# Side-chain swaps in a minibinder against a DUF695 protein

The target is a DUF695 domain-containing protein from Leptonema illini, possibly a single domain of it.

Target sequence: MGNDLSQIHITESWKVLNLQTGTTNAIVRINEGLSSIKGHPSLSNRIGIAMPLPPEISMDDLNSIEDFLFDSSEASNNRFIIAVIITAPEFREFVLYLNDPSDAIKVIENMKRKYPKWQFQYYVKSDPNWEGYSEFLR

Starting binder: MKLKDADVLVLENVIIIKVGNKVSAFPYNEEEENVEDKIDELIEKAKKGEAKITKMEVSEDGKETFVEVETSSGKKRVKVKFFIKYFLKV

Here is the predicted structure of the unmutated complex.
């Protein structure tokens, strides 16, 4: 089962940012309430989950996938935490923090089975300083 | 699981694993294979330098990447498409 992080309180304080990088616009949703726990030694790994946004995907499809990830985080007692959601024209990416990356891989592989019509890419890497979160706070 | 030993990128048809300065690419079929069942083995292979990436080429439009890997039966070329910009930027 891995580490139990159920004592970590999630403070919901989502902010929306508009970013321009050259010719690309991205809408970034960030939970600023996590600033009080960023860098927590039990949340030192980052997962980025990206899905392409083909023309046939609906907002209902996107909402369902987002709900799946948030519901999975809650059901896990916050074994992983969703910190940033990035939406660009071609993809949406969820940025997660957790202690045991295998917990996220299990959820992502279940998500791929639940939504076989859509594609998902993801990475796992160490990020003890939460650089993937902090870059959106500057 | 050995995921804490490596940086891992899971795409539709390839798993890219970085251990230290060694970068490997392992073709796989996501419809027939489960990452959870394979990942520890693949990380151990990457530590040994198996399936080492020998070349990367980007298409002229910048949207596709081709990765050459060294296998026991010779070089293999794998087409990849990266959507995850923040992994590549960090």
């Amino acid at each position: 089962m891995g580490n139990d992080l159920s004592q970590i309180h999630i403070t919901e304080s989502w902010k929306v940012l508009n970013l321009q990088t050259g010719t690309t616009n991205a809408i970034v949703r960030i939970n600023e309430g996590l600033s009080s726990i960023k860098g927590h030694p039990s949340l030192s790994n980052r997962i980025g989950i990206a899905m392409p946004l083909p023309p046939e995907i609906s907002m209902d499809d996107l909402n369902s996938i987002e709900d799946f990830l948030f519901d999975s985080s809650e059901a896990s007692n916050n074994r992983f935490i969703i910190a940033v959601i990035i939406t660009a024209p071609e993809f949406r990416e969820f940025v997660l923090y957790l202690n045991d990356p295998s917990d996220a891989i299990k959820v992502i592989e279940n998500m791929k089975r639940k939504y076989p019509k859509w594609q998902f890419q993801y990475y796992v890497k160490s990020d003890p300083n939460w650089e993937g979160y902090s870059e959106f706070l500057r | 699981m050995k995921l804490k030993d490596a940086d891992v990128l899971v795409l539709e048809n390839v798993i890219i694993i970085k251990v230290g300065n060694k970068v490997s690419a392992f073709p796989y079929n996501e419809e027939e294979e489960n990452v959870e069942d394979k990942i520890d083995e693949l990380i151990e292979k990457a530590k040994k330098g198996e399936a080492k990436i020998t070349k990367m080429e980007v298409s002229e439009d910048g949207k596709e990447t081709f990765v050459e890997v060294e296998t026991s039966s010779g070089k293999k070329r794998v087409k990849v498409k990266f959507f995850i910009k923040y992994f590549l930027k960090v």

All structures and binding effects described here are computed, not measured.

## 1. L3K/L11Y

In the starting binder, loop residues Leu3 and Leu11 rest against target Pro101 and Gln121, respectively. With L3K/L11Y, the binder is expected to bind far less tightly. No reliable complex emerges, so neither the added charge nor the bulky ring can be singled out. The starting design remains the baseline.

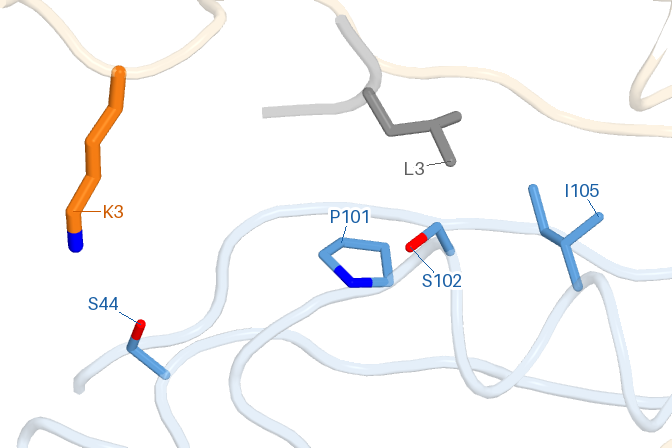
L3K near target Pro101, Ser102 and Ile105, with the old side chain gray, the new one orange and target residues blue. Each close-up shows one of several predicted models, with close polar atoms joined by dashes; the description keeps to bonds found in a majority of the models.

## 2. L11S/V58E/Y86K

Binder Leu11 touches target Gln121, Val58 has no lasting target contact, and Tyr86 lies against target Ile86. The modelled interface after L11S/V58E/Y86K is plausibly more stable. Ser11 still meets Gln121, Glu58 stays out of contact, and Lys86 forms a salt bridge with target Glu93. Binder Asp7 also pairs with target Lys125. Better charge pairing may contribute, although the swaps are not separated here. This candidate becomes the baseline.

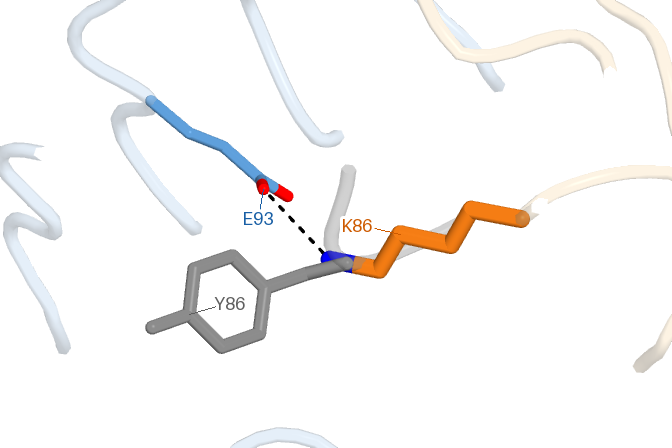
Y86K beside target Glu93.

## 3. F82K/F83K

Binder Phe82 contacts target Pro52 and hydrogen-bonds through its backbone to Gln121, while Phe83 lies across target Gly48, Ala50, Glu93, Gln121 and Tyr123. F82K/F83K is predicted to give a much worse binder. Its position on the target cannot be established. Two lysines probably cannot replace the nonpolar packing of the rings, and the pair is dropped.

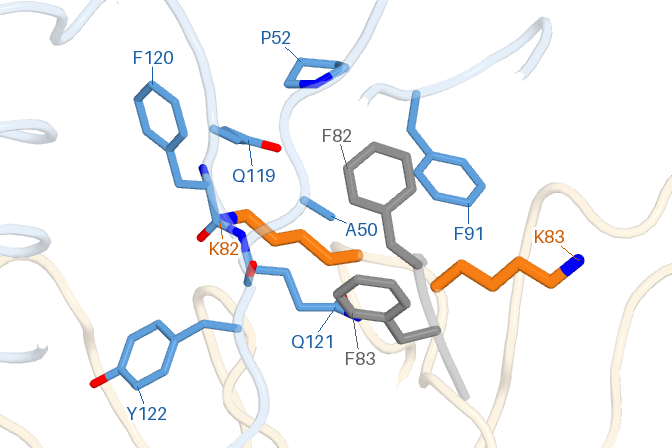
F82K/F83K near target Ala50, Pro52 and Gln121.

## 4. L9P/E36D

Leu9, in the binder's first strand, grazes target Tyr122 and Tyr123. Glu36, in its first helix, hydrogen-bonds to target Ser102 and touches Ile105. In the L9P/E36D mutant, predicted binding is greatly diminished. The docking is too uncertain to assign contacts. Proline may distort the strand that pairs with the target, and aspartate has less reach than glutamate. Neither is kept.

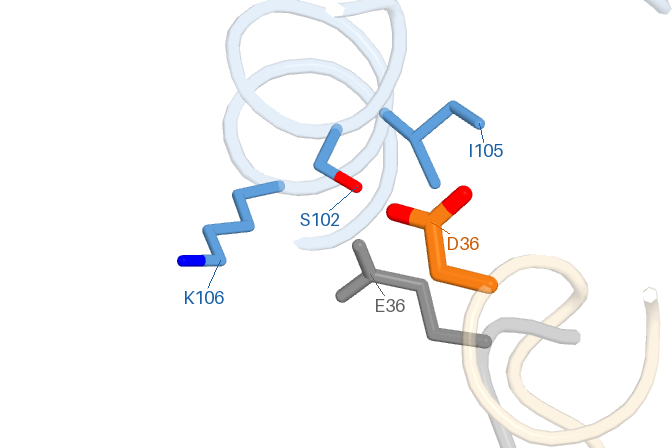
E36D near target Ser102, Ile105 and Lys106.

## 5. K86Y

This swap restores the original tyrosine at binder position 86, where lysine pairs with target Glu93. Against the target, the K86Y form is predicted to perform on a par with the baseline. Tyr86 only brushes Glu93 and Tyr123, so the salt bridge appears dispensable and is unlikely to explain the gain in candidate 2. Lys86 stays.

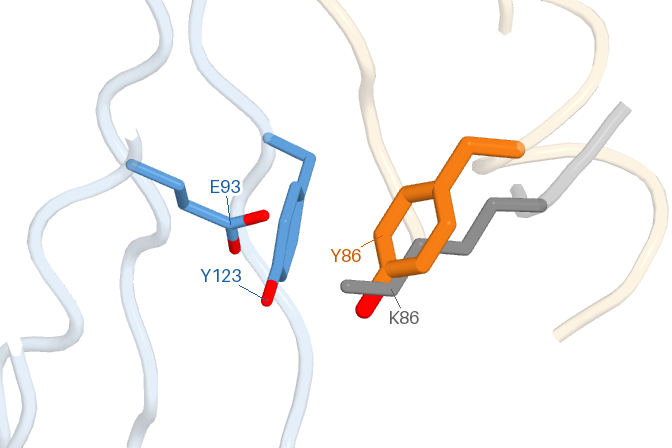
K86Y beside target Glu93 and Tyr123.

## 6. L3V/V8L/S11V

Binder Leu3 contacts target Pro101 and Val124, Val8 bonds backbone to backbone with Val124, and Ser11 meets Gln121. The prediction for L3V/V8L/S11V is little or no change. The binder shifts, with Val3 on target Pro101 and Ile105 and Val11 on Gln121. Leu8 keeps the backbone bond and adds packing on Val124, but binder Asp7 loses its salt bridge. Gains and losses may cancel, and the baseline stands.

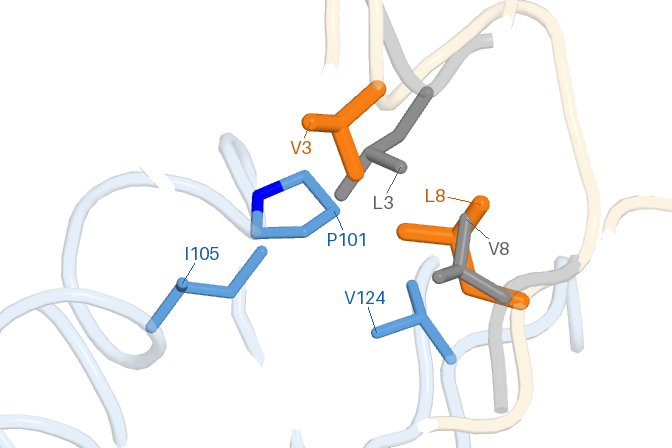
L3V/V8L near target Pro101, Ile105 and Val124.

## 7. F82V/I84Q

Binder Phe82 engages target Pro52 and Gln121, whereas Ile84 only skims Gln121. With F82V/I84Q, the binder is expected to bind more tightly. Val82 makes little contact, Phe83 takes over Pro52, and Gln84 settles against target Ala50 and Tyr123. The loop seems to find a better fit despite losing the Lys86 salt bridge. Both swaps enter the baseline, with the credit undivided.

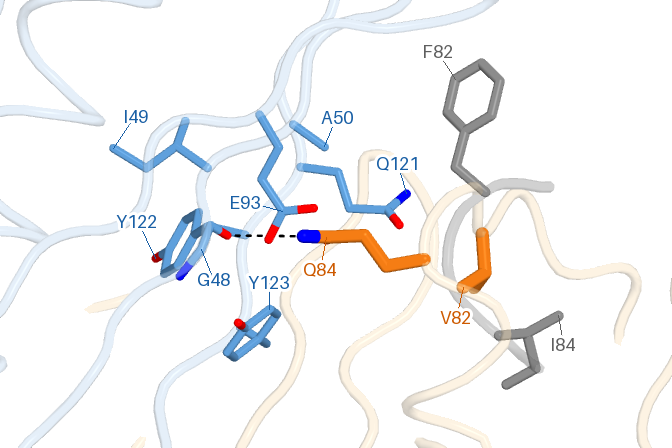
F82V/I84Q near target Ala50, Glu93, Gln121 and Tyr123.

## 8. L3E/L9K/F83I

Binder Leu3 rests on target Pro101, and Leu9 lightly touches Gln121 through Tyr123. Phe83 covers target Pro52, Gln119 and Gln121, with a backbone hydrogen bond to the last. The modelled interface after L3E/L9K/F83I is plausibly far less stable. No dependable arrangement is found. Charging two nonpolar positions while removing a ring may strip away too much packing, and all three swaps are discarded.

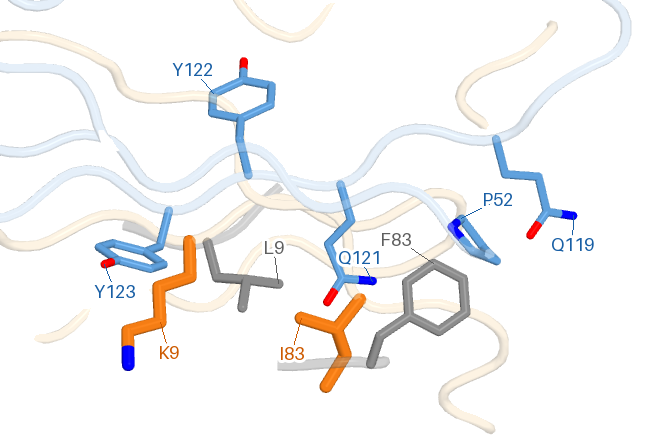
L9K/F83I near target Pro52, Gln119, Gln121 and Tyr123.

## 9. A6M

Ala6, just before the binder's first strand, makes marginal contact with target Val124. A6M is predicted to give a worse binder. Methionine extends toward target Lys125 and Ser126 as well, but packs firmly on none of the three. These contacts do not explain the decline. Ala6 is retained.

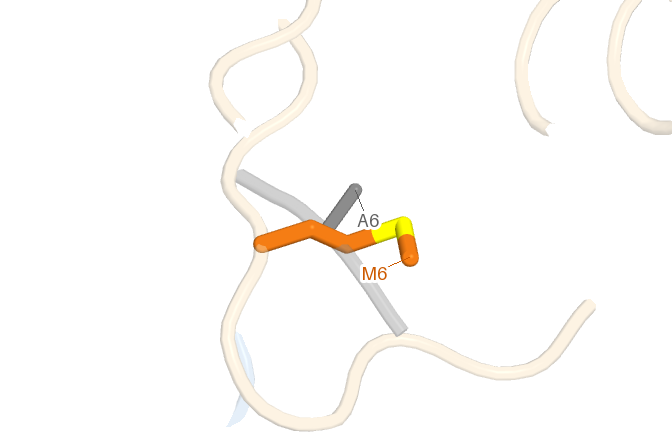
A6M, with no target residue close enough to be drawn.

## 10. D7E

Asp7, in the binder's first strand, lies against target Lys125, currently without a salt bridge. In the D7E mutant, predicted binding is enhanced. Glu7 keeps the contact and forms the bridge, probably because its extra methylene brings the carboxylate within reach. Nearby, binder Met1 gains target Val124, and Leu3 moves from Pro101 to Lys125. Glu7 joins the baseline.

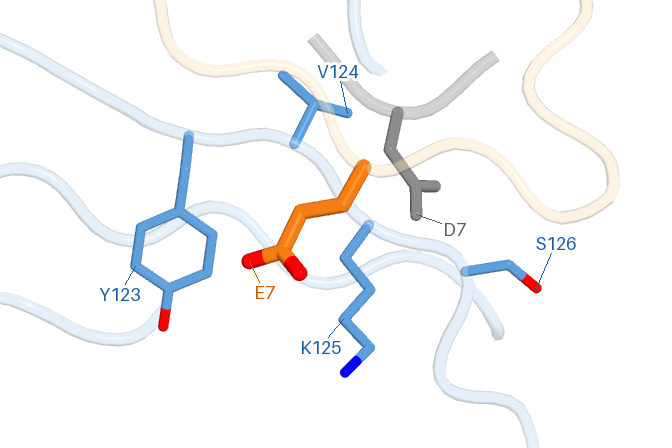
D7E beside target Tyr123, Val124, Lys125 and Ser126.

## 11. L3F/E12D

Binder Leu3 now sits on target Val124 and Lys125, and Glu12 grazes Gln119. Against the target, the L3F/E12D form is predicted to perform far worse than the baseline. Phe3 contacts Pro101 and Val124, while Asp12 still only grazes Gln119. Binder Met1 leaves Val124, Ser11 leaves Gln121, and Glu36 approaches the like-charged target Glu109. The ring may displace the binder, but it is not tested alone. The pair is set aside.

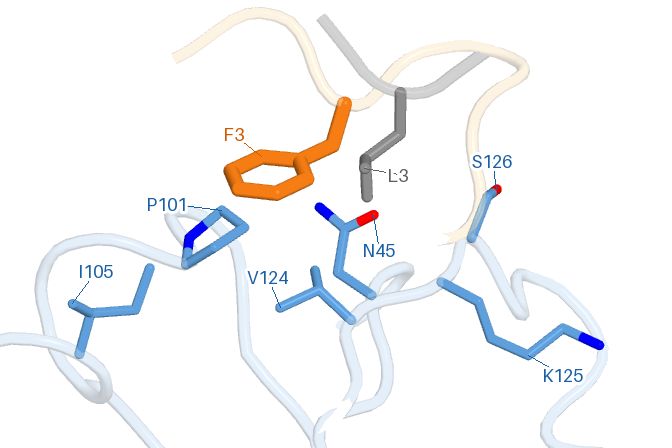
L3F near target Pro101, Ile105, Val124 and Lys125.

## 12. F83A/Q84E/F87H

Binder Phe83 spans target Ala50, Pro52 and Gln119 through Gln121. Gln84 touches target Phe91 and hydrogen-bonds to Glu93, and Phe87 rests on Tyr123. The prediction for F83A/Q84E/F87H is much weaker binding. His87 keeps Tyr123, but Ala83 and Glu84 merely skim Gln121, and binder Lys81 loses its backbone bond there. Loss of the Phe83 ring and repulsion between Glu84 and target Glu93 are both plausible causes. None of the swaps is kept.

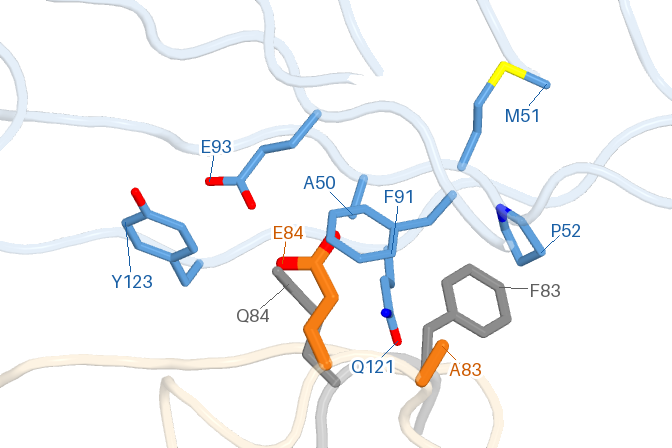
F83A/Q84E near target Ala50, Pro52, Phe91 and Glu93.

## 13. K81H/F83W

Binder Lys81 and Phe83 both hydrogen-bond through their backbones to target Gln121, and the ring covers the patch around Pro52. With K81H/F83W, the binder is expected to bind less tightly. Both bonds survive, and Trp83 retains most of the packing but loses target Ala50. The larger ring may fit less well, though His81 could also be responsible. The baseline is unchanged.

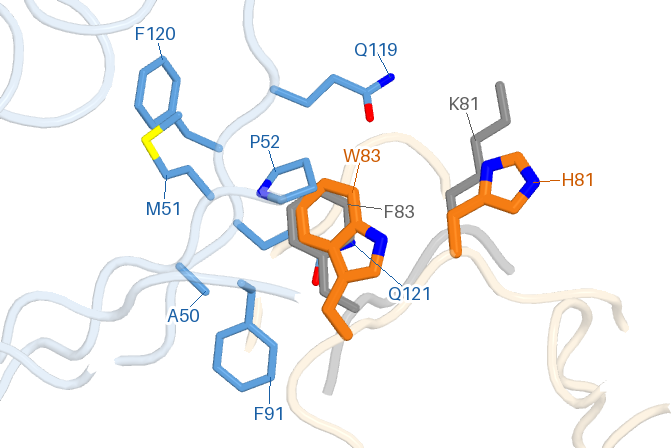
K81H/F83W near target Ala50, Pro52, Phe120 and Gln121.

## 14. L9I/V35R

Binder Leu9 lies on target Tyr123, while Val35, in the first helix, brushes Ile105 and Tyr122. The modelled interface after L9I/V35R is plausibly far less stable. Ile9 contacts Gln121 instead, and Arg35 finds no steady partner. Binder Glu33 gains a salt bridge with target Arg113, but Glu36 nears the acidic Asp100 and Lys81 loses its backbone bond. Either swap could be unseating the binder, and both are dropped.

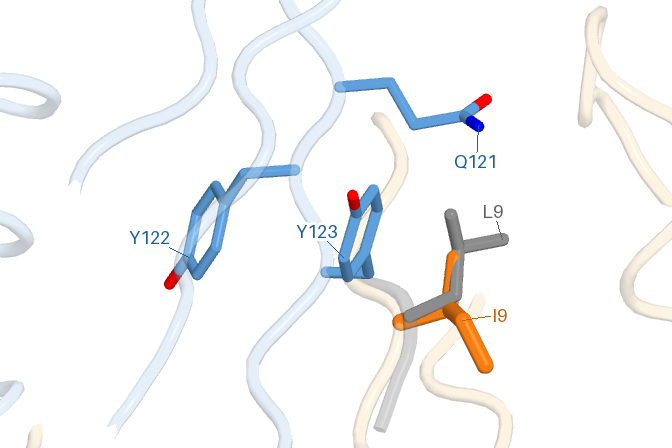
L9I beside target Gln121, Tyr122 and Tyr123.

## 15. L9F

Binder Leu9, the partner of target Tyr123, is now changed alone. L9F is predicted to give a worse binder. Phe9 packs against target Gln121 in place of Tyr123, and binder Met1 slips from Val124 to Ile105. The rigid ring probably cannot sit where leucine does, so hydrophobicity alone seems insufficient. Leu9 stays.

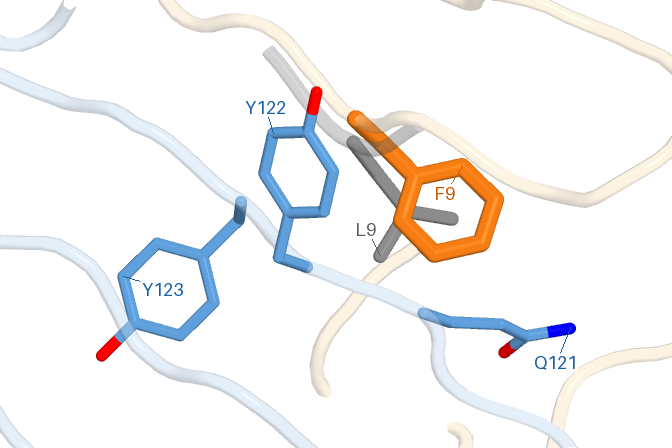
L9F beside target Gln121, Tyr122 and Tyr123.

## 16. L9M

Methionine next replaces the same binder leucine opposite target Tyr123. In the L9M mutant, predicted binding is preserved. Met9 holds the Tyr123 contact, suggesting that a flexible nonpolar chain of similar size can substitute. With no clear gain, the baseline keeps leucine.

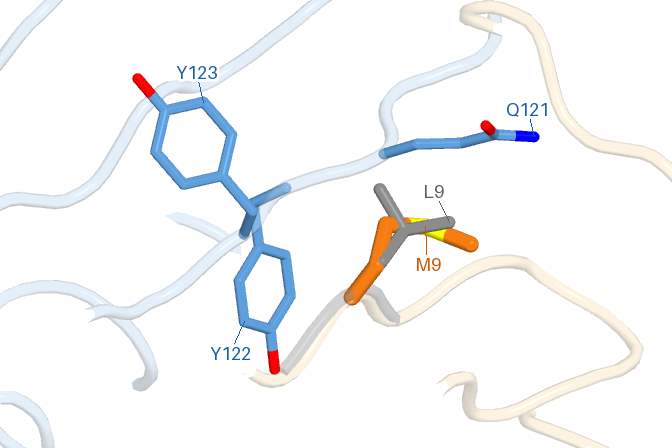
L9M beside target Gln121, Tyr122 and Tyr123.

## 17. E7W/L9A

Binder Glu7 pairs with target Lys125, and Leu9 packs on Tyr123. Against the target, the E7W/L9A form is predicted to perform far worse than the baseline. No credible complex is obtained. Tryptophan cannot form the salt bridge and alanine offers little packing, so the strand probably loses two supports together. Neither swap is carried forward.

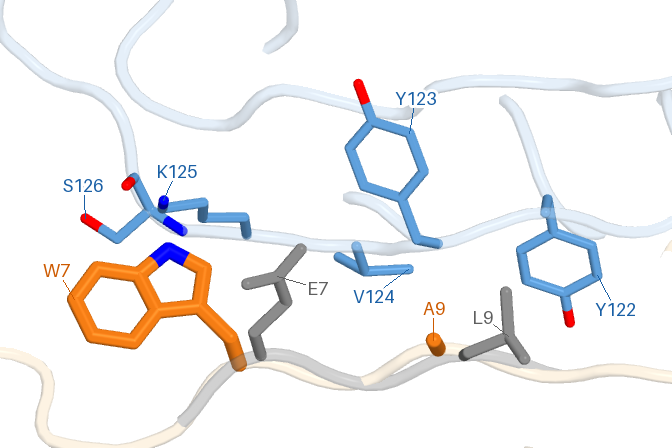
E7W/L9A along target Tyr122 through Ser126.

## 18. L9H/E30D/Q84M

Binder Leu9 contacts target Tyr123, Glu30 forms a salt bridge with Lys112, and Gln84 engages Phe91 and Glu93. The prediction for L9H/E30D/Q84M is weaker binding. Only glancing contacts remain: His9 with target Tyr122 and Tyr123, Asp30 with Lys112, and Met84 with Ala50 and Glu93. Lost packing, shorter reach and a missing hydrogen bond may each contribute. The baseline stands.

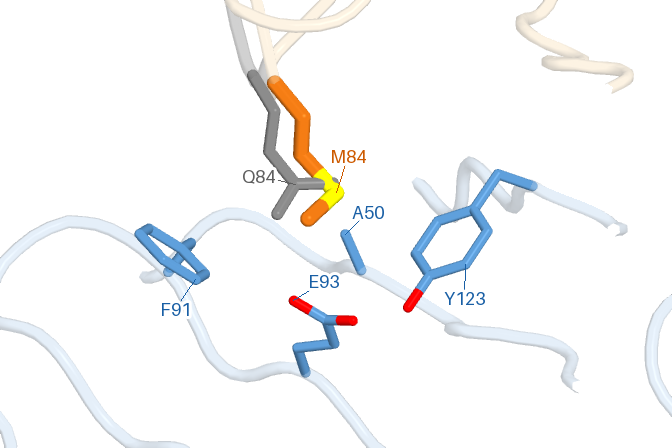
Q84M near target Ala50, Phe91, Glu93 and Tyr123.

## 19. E7K/S11A/Q84I

Binder Glu7 pairs with target Lys125, Ser11 touches Gln121, and Gln84 hydrogen-bonds to Glu93. With E7K/S11A/Q84I, the binder is expected to bind far less tightly. Its placement is unresolved. Lys7 would face a like charge and Ile84 cannot bond to Glu93 through its side chain, though neither effect is isolated. The swaps are discarded.

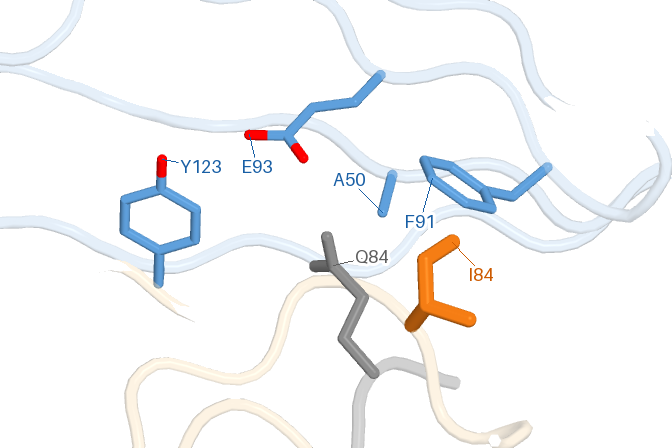
Q84I near target Ala50, Phe91, Glu93 and Tyr123.

## Final design and what the predictions favor

The best design is candidate 10, carrying D7E/L11S/V58E/F82V/I84Q/Y86K. It is predicted to bind far better than the start, with a confidently modelled interface.

Final binder: MKLKDAEVLVSENVIIIKVGNKVSAFPYNEEEENVEDKIDELIEKAKKGEAKITKMEESEDGKETFVEVETSSGKKRVKVKVFQKKFLKV

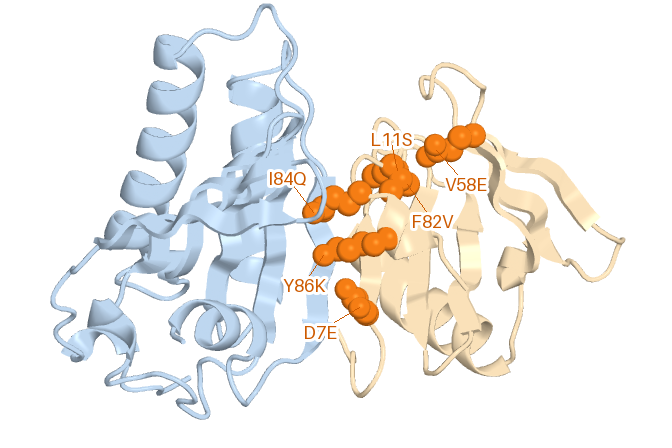
The final complex, with the target pale blue, the binder pale orange and side chains that differ from the start as orange spheres.

The predictions favor a binder strand that pairs with the target's, with Val8 and Val10 bonded to the backbones of target Val124 and Tyr122. Along this strand, position 7 favors glutamate over aspartate for reaching target Lys125, and position 9 favors leucine or methionine against Tyr123.

On the other side of the target strand, the favored binder loop places Phe83 over target Ala50, Pro52 and Gln119 through Gln121, with backbone bonds from Lys81 and Phe83 to Gln121. Gln84 supplies a neutral hydrogen-bond partner for target Glu93, and Phe87 rests on Tyr123. Binder Glu30 and Glu36 add polar contacts to target Lys112 and Ser102, while Met1 and Leu3 pack around Val124. Position 86 accepts lysine or tyrosine.

The predictions disfavor methionine at binder position 6 and phenylalanine at 9. Charges at 3 or 9, proline at 9, loss of the acid at 7 and any replacement of Phe83 also appear best avoided, although that evidence comes only from combined swaps.